# Side-chain swaps in a minibinder against a Caenorhabditis Smr domain-containing protein

Our target is an Smr domain-containing protein from Caenorhabditis.

Target sequence: MTTRKCEFSADIENKPKTYYSHKNIHLRELKALHTMKIDATSKFRQFLDEEIYRTVAKWNQKHQKHPFHFDFHGLTRKSAEWYILDVLDMMKKNNITEARIETGRGRHSWDNRPKIKPHLMEMLNKRSRCSVEPEKHNDGVLRLKIC

Starting binder: MEEDPENFFFRLPFSPSIVRRIRRFFSRMEDDYEDLKDSIRAGKLNDDEVRDAIKEIVRFAIEFLALFLHFYRDFVEDF

Folding the sequences together gives this model.
């Protein structure tokens, strides 16, 4: 049996685990989930939306730039609805009145960024004691305020 | 304590996210199966509806397999 190959291949435990390496894996997982949604049945699309939600939420838990600055890249309309409720709960629990929601500017073809931004704005501005508006000079970020 | 050929990329160390995704898939399948059993016991489904529910469970499993193979291909492309 001559299956001894790549023994000098990097030991996976020893490979560098930098932010950019983790970001590439994250984006590849999101791309796969979005790709599978294209032709998925309704029940499986729901499962994929749940998986997208969990993937993005986990990313924020581990790699958030600043407290209460949430990265919504890669969310669908449905998963963004779920995650923004989590954000509101976290804000109330921590007595935080303002958060930043990064929706981005649509640099990936599978990215639904334009759809989630207006959807979130419509949804949030209808809630009492809640408002959202694009950040001045950075329309890839929404400023979410509660009172 | 020679290198084990299966220790390289061929014995994929599944990422924790993949393992958790598989667990959530099986949890969903179990829930659907239990719901089907409860509905049958309650007499809520005729034979055609039972057949359709089974088909949906099978289709869900087929779709998950397709997703899993897609993840596997992405992993291989990184090597």
């Amino acid at each position: 049996m001559t299956t001894r190959k790549c023994e000098f291949s990097a030991d996976i435990e020893n490979k560098p685990k930098t932010y950019y390496s983790h970001k590439n894996i994250h984006l590849r997982e999101l791309k796969a989930l979005h790709t599978m949604k294209i032709d998925a049945t309704s029940k499986f699309r729901q499962f994929l939306d749940e998986e997208i939600y969990r993937t993005v939420a986990k990313w924020n838990q581990k790699h958030q730039k600043h407290p209460f600055h949430f990265d919504f890249h890669g969310l669908t309309r449905k998963s963004a609805e779920w995650y923004i409720l989590d954000v509101l709960d976290m804000m109330k629990k921590n007595n935080i009145t303002e958060a930043r929601i990064e929706t981005g500017r649509g640099r990936h073809s599978w990215d639904n960024r334009p759809k989630i931004k207006p959807h979130l704005m419509e949804m949030l501005n209808k809630r009492s004691r809640c408002s959202v508006e694009p950040e001045k000079h950075n329309d890839g970020v929404l400023r979410l305020k509660i009172c | 304590m020679e290198e084990d050929p299966e220790n390289f990329f061929f014995r994929l160390p599944f990422s924790p996210s993949i393992v958790r995704r598989i667990r959530r898939f099986f949890s969903r399948m179990e829930d659907d199966y239990e719901d089907l059993k409860d509905s049958i016991r309650a007499g809520k489904l005729n034979d055609d509806e039972v057949r359709d529910a089974i088909k949906e469970i099978v289709r869900f499993a087929i779709e998950f397999l397709a997703l899993f193979l897609h993840f596997y291909r992405d992993f291989v492309e990184d090597f």

Every structure and outcome here is a computed prediction, not a measurement.

## Phe8 to Ile and Phe60 to Tyr

We begin with two swaps in the binder. Phe8, in its first helix, has no steady target contact, while Phe60, in its third, lies against the target's Lys43, Phe44 and Phe47. The mutant scores far below the parent sequence, with no reliable binding position. Tyrosine's hydroxyl may suit this greasy patch poorly, though either swap could be responsible.

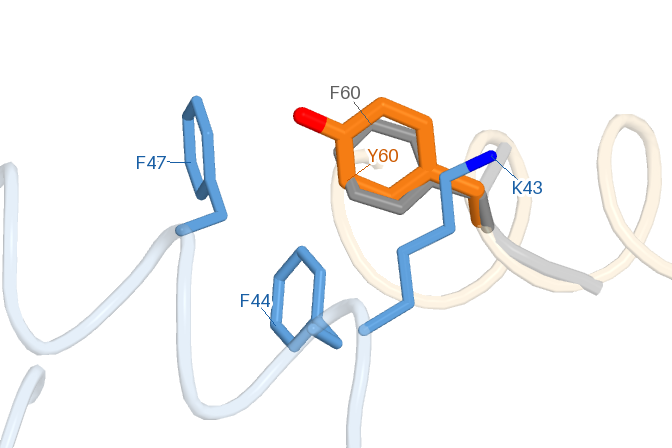
Phe60 to Tyr, overlaid on the earlier pose by the target's Lys43, Phe44 and Phe47, with the old side chain gray, the new orange and target residues blue. Each close-up shows one of several predicted models, with close polar atoms joined by dashes; some don't hold up in repeat predictions, and the text doesn't count them.

## Phe60 to His and Glu77 to Asp

Now that same phenylalanine becomes histidine, and Glu77, which only grazes the target's Arg28, is shortened. The modelled interface deteriorates sharply, leaving the binder's placement uncertain. I suspect the polar ring at 60, although the swaps aren't separated.

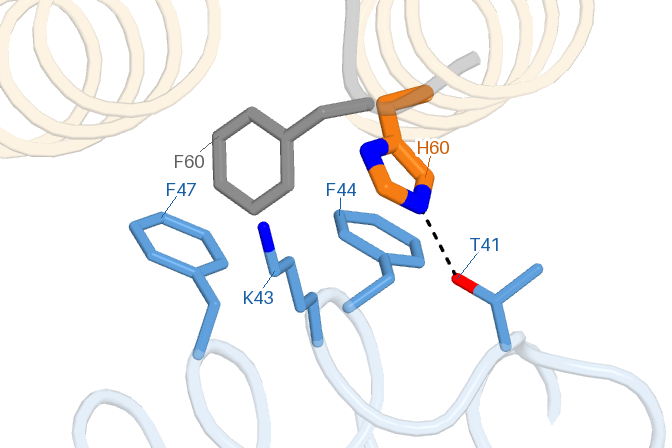
Phe60 to His, near the target's Lys43, Phe44 and Phe47.

## Phe8 to Leu and Glu63 to Tyr

Phe8 sits outside the interface, but Glu63, in the third helix, hydrogen-bonds to the target's loop residue Thr41, including its backbone, and rests on Phe44. This pair ranks far worse, and no dependable complex emerges. A bulky ring may be unable to reproduce those bonds; replacing Phe8 could also disturb the binder's fold.

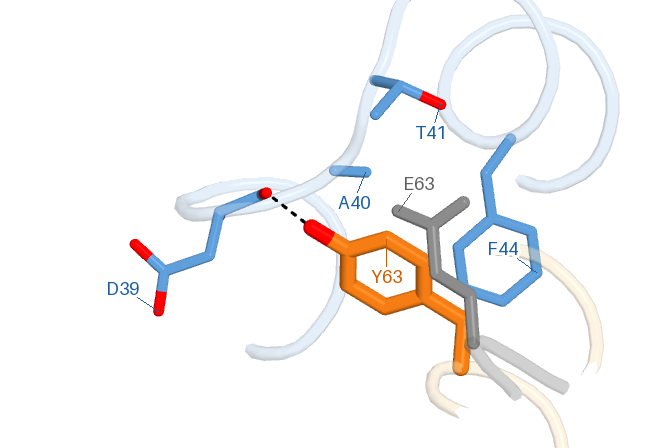
Glu63 to Tyr, beside the target's Thr41 and Phe44.

## Arg21 to Glu and Phe64 to Trp

Arg21, in the second helix, touches the target's Leu33, forms a salt bridge with Glu51 and hydrogen-bonds to Thr55. The binder's Phe64 meets the target's Phe44 and Phe47. Together the swaps are predicted to weaken binding greatly, and the pose becomes doubtful. Glutamate could repel the target's Glu51, and tryptophan could be too large.

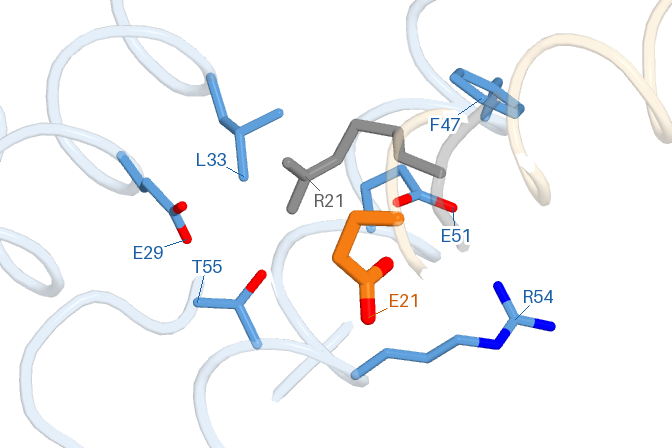
Arg21 to Glu, overlaid on the earlier pose near the target's Glu29, Leu33 and Glu51.

## Phe64 to Ile

Here we change only Phe64, with its contacts to the target's Phe44 and Phe47. The mutant falls far below the parent sequence and finds no convincing pose. Isoleucine is hydrophobic too, so the site probably needs phenylalanine's particular size and flat shape.

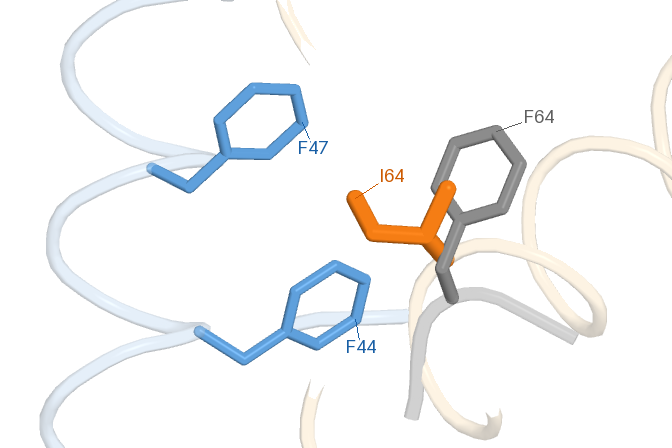
Phe64 to Ile, facing the target's Phe44 and Phe47.

## Phe71 to Asn

Further along the third helix, Phe71 covers the target's Glu29, Ala32 and Leu33. With asparagine, the ranking hardly moves, and we keep the parent sequence. Asn71 merely brushes the target's Glu29 and Ala32, while Glu29 trades a hydrogen bond from the binder's Ser17 for a salt bridge with Arg21. This ring appears dispensable.

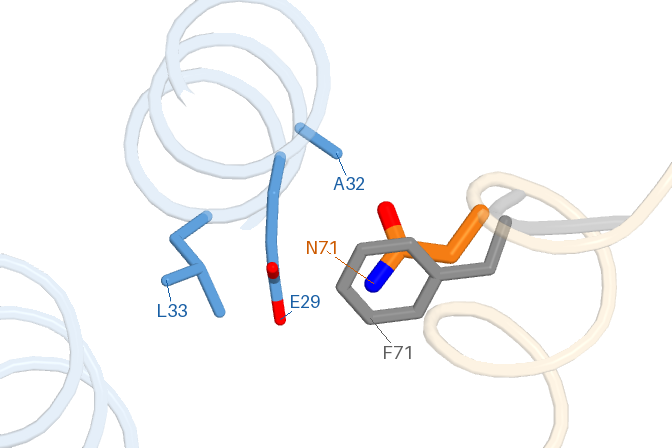
Phe71 to Asn, near the target's Glu29, Ala32 and Leu33.

## Arg21 to Ile and Phe60 to Ile

These swaps remove Arg21's bonds to the target's Glu51 and Thr55, and the ring lying on its Phe44 and Phe47. The mutant ranks worse. Ile21 settles against the target's Phe47 and Glu51, but Ile60 reaches only Lys43, and the binder's Phe64 loses Phe47. Thinner aromatic packing is a plausible cause, though both swaps may contribute.

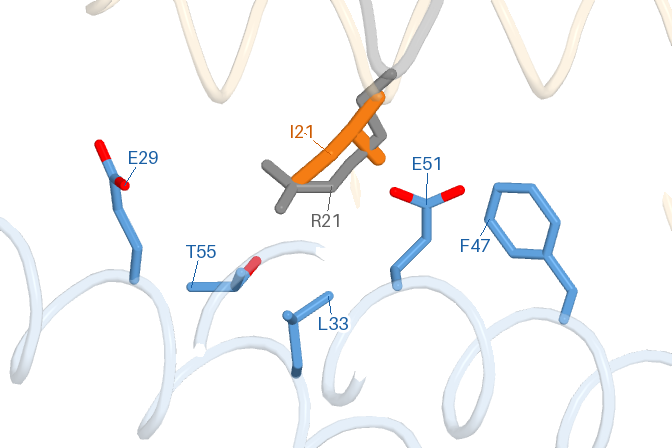
Arg21 to Ile, among the target's Leu33, Phe47 and Glu51.

## Arg24 to Ala and Leu67 to Ile

Arg24, in the second helix, pairs with the target's Glu51 and lies along Arg54 despite their like charges. The binder's Leu67 nestles among the target's Leu33, Met36 and Phe44. Predicted binding weakens drastically, with no trustworthy pose. Alanine cannot make the salt bridge, and isoleucine branches nearer the backbone; either might matter.

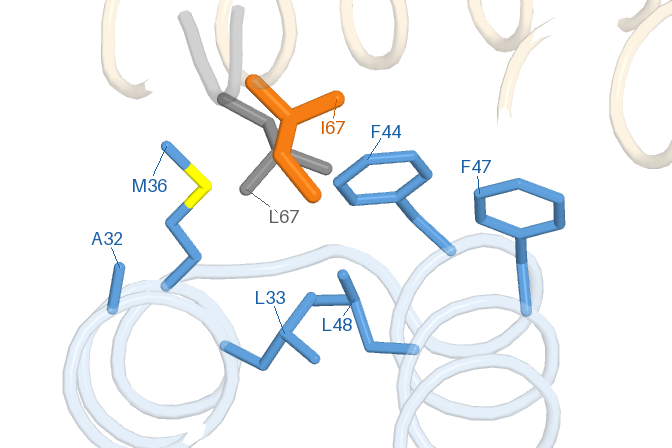
Leu67 to Ile, by the target's Leu33, Met36 and Phe44.

## Arg24 to Lys

What if the partner of the target's Glu51 changes but stays positive? The mutant scores below the parent sequence, and its placement is unresolved. Charge alone seems insufficient: arginine's broad, flat tip may bond to Glu51 and stack on Arg54 in ways lysine cannot.

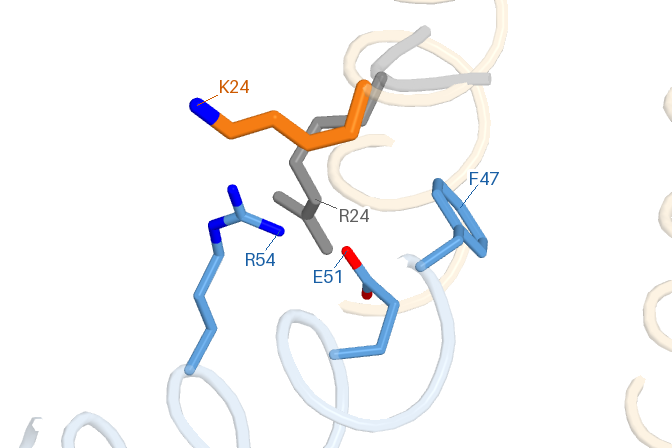
Arg24 to Lys, near the target's Glu51 and Arg54.

## Phe60 to Thr

This time Phe60, resting on the target's Lys43, Phe44 and Phe47, changes alone. The modelled interface deteriorates severely, and the binder has no well-defined seat. Small, polar threonine probably leaves the patch uncovered. The other Phe60 mutants fit a need for a large, wholly nonpolar ring.

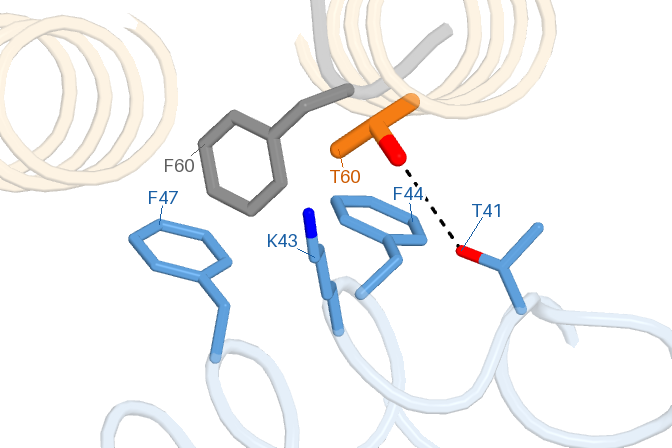
Phe60 to Thr, opposite the target's Lys43, Phe44 and Phe47.

## Glu63 to Gln and His70 to Leu

Glu63 holds the target's Thr41, and His70, two helical turns on, touches its Ala32. The modelled interface improves, so this mutant becomes the parent sequence. Gln63 keeps the hydrogen bonds to Thr41 and the contact with Phe44, and the binder's Arg21 gains a salt bridge with the target's Glu29. Leu70 makes no steady contact in this model. Shedding a charge near the target's Asp39 might help, but we cannot credit either swap alone.

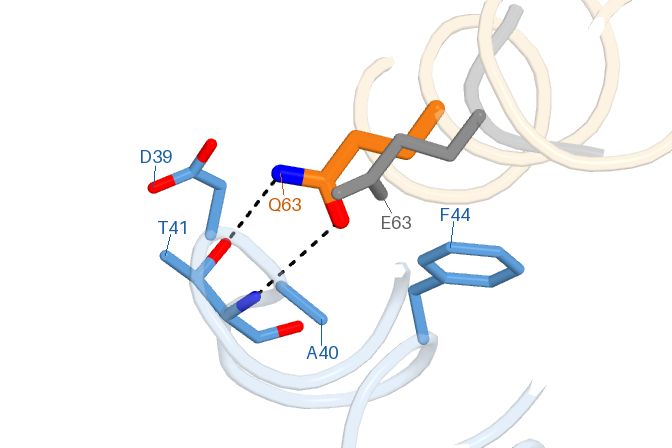
Glu63 to Gln, beside the target's Asp39, Thr41 and Phe44.

## Tyr72 to Lys and Phe75 to Tyr

In the binder's third helix, Tyr72 just skims the target's Glu29, and Phe75 has no lasting contact. The mutant ranks far worse. It adopts a different pose, with neither new residue steadily touching the target. The contacts don't explain this; perhaps the original rings support the binder's own structure.

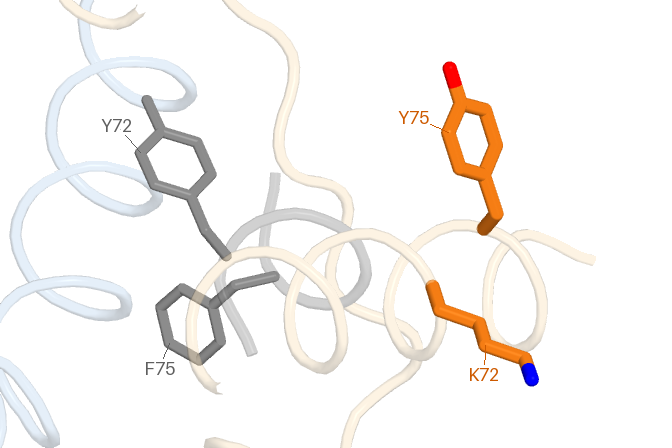
Tyr72 to Lys and Phe75 to Tyr, with the old binder overlaid on the new pose and no target residue close enough to draw.

## Arg59 to Tyr and Leu67 to Lys

Arg59 lightly touches the target's Thr41, while Leu67 sits on its Met36 and Phe44. These swaps are predicted to weaken binding substantially. The pose shifts, and Tyr59 leans on Thr41. Lys67 keeps Met36 but leaves Phe44, hydrogen-bonding to the backbone of the target's Ile38. A charge in this hydrophobic site is my main suspect, though it wasn't tested alone.

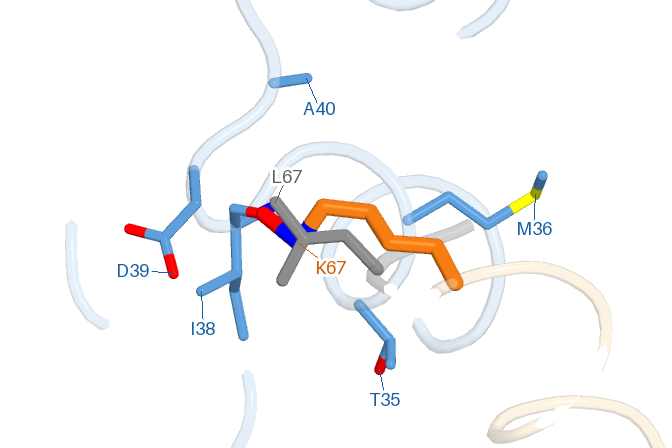
Leu67 to Lys, near the target's Met36 and Ile38, with the old binder overlaid on the new pose.

## Arg21 to Met

Arg21 currently forms salt bridges with the target's Glu29 and Glu51 and a hydrogen bond with Thr55. Methionine scores above the parent sequence, and we carry it forward. Met21 gives up those bonds to lie against the target's Leu33, Phe47 and Glu51, while the binder's Ser15 and Ile18 engage Glu29. A flexible, nonpolar chain seems to suit this partly greasy site better than a charge does.

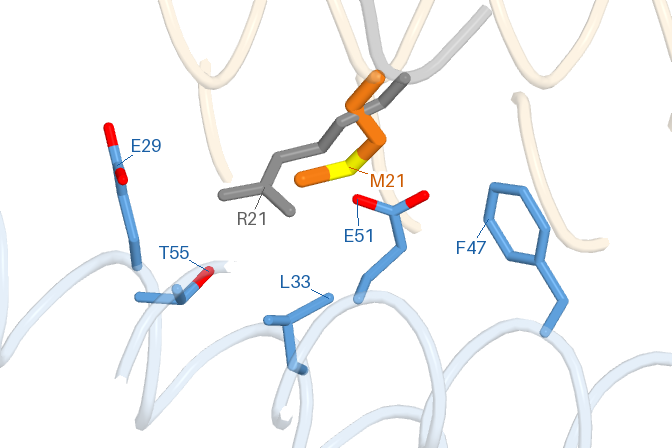
Arg21 to Met, among the target's Glu29, Leu33, Phe47 and Glu51.

## Arg24 to Lys and Phe64 to Glu

In this parent sequence, Arg24 still pairs with the target's Glu51, and Phe64 still meets its Phe44 and Phe47. The mutant ranks far worse, without a credible pose. Lysine was already unfavorable alone, and burying glutamate against aromatic rings probably adds to the cost.

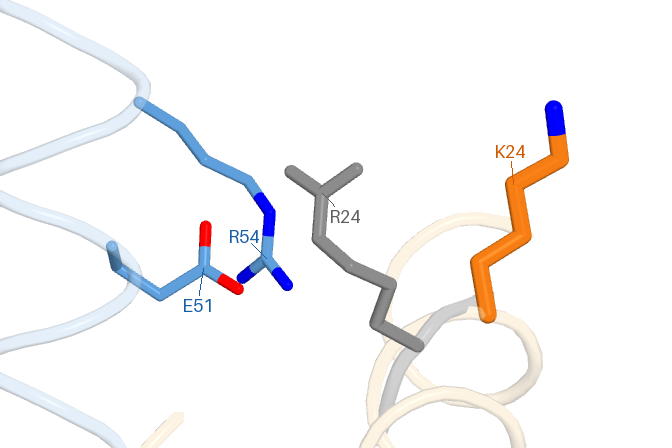
Arg24 to Lys, overlaid on the earlier pose by the target's Glu51 and Arg54.

## Glu56 to Asp and Phe71 to Pro

Glu56 makes glancing contact with the target's Lys43, and Phe71 rests on its Glu29 and Ala32. The modelled interface deteriorates markedly, and the binder's position is unclear. Proline lacks the backbone hydrogen a helix needs, so it may distort the third helix.

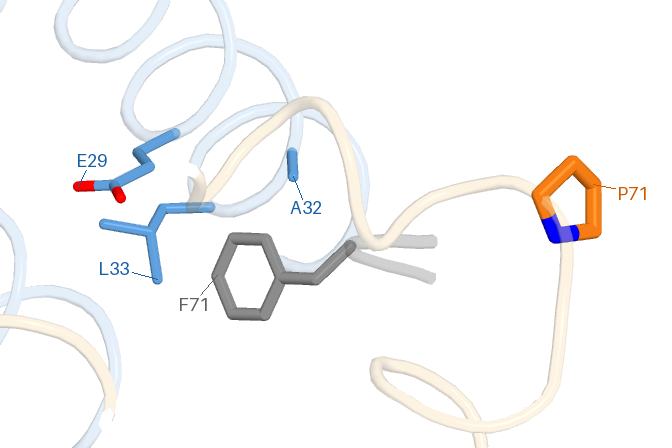
Phe71 to Pro, overlaid on the earlier pose near the target's Glu29, Ala32 and Leu33.

## Glu56 to Asp and Phe71 to Leu

We again shorten Glu56, beside the target's Lys43, but now leucine replaces the ring on its Glu29 and Ala32. The mutant scores about level with the parent sequence, which stays. Leu71 preserves both contacts, and Asp56 has no steady partner. Since aspartate is tolerated here, proline was probably the trouble in the previous mutant.

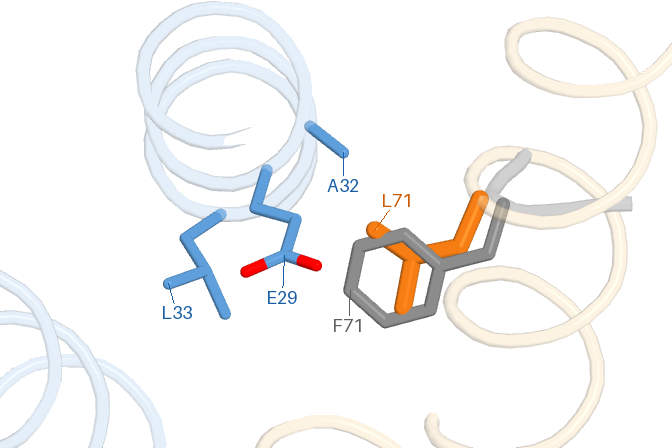
Phe71 to Leu, near the target's Glu29, Ala32 and Leu33.

## What this target asks of a binder

The best design carries Arg21 to Met, Glu63 to Gln and His70 to Leu. It ranks far better than the start, with a confidently predicted interface in which Leu70 now touches the target's Ala32, Thr35 and Met36.

Final binder: MEEDPENFFFRLPFSPSIVRMIRRFFSRMEDDYEDLKDSIRAGKLNDDEVRDAIKEIVRFAIQFLALFLLFYRDFVEDF

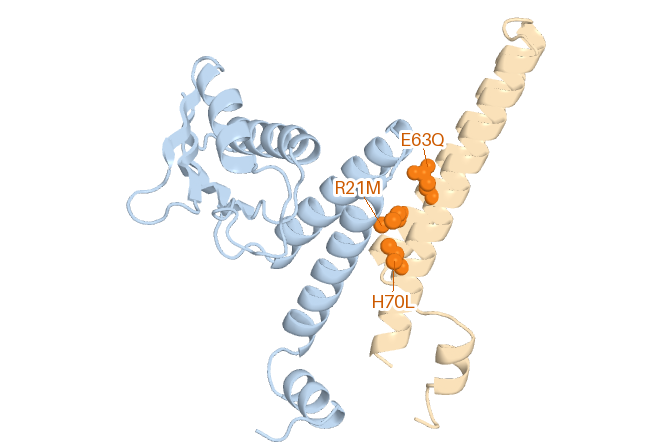
The whole final complex, with the target pale blue, the binder pale orange and the changed side chains as orange spheres.

The predictions favor close, nonpolar coverage of the target's Leu33, Met36, Phe44 and Phe47. On the binder, that means phenylalanine at 60 and 64, methionine at 21 and, on less direct evidence, leucine at 67. Around that core, they favor arginine at 24 for the target's Glu51, and glutamine at 63 for its Thr41, an advantage seen only together with leucine at 70.

Binder position 71 is forgiving, accepting leucine or asparagine but apparently not proline. The models argue against shrinking the core rings, putting polar or charged groups in their place, or substituting lysine for Arg24. They also suggest caution with the binder's Tyr72 and Phe75, which may matter despite scarcely meeting the target.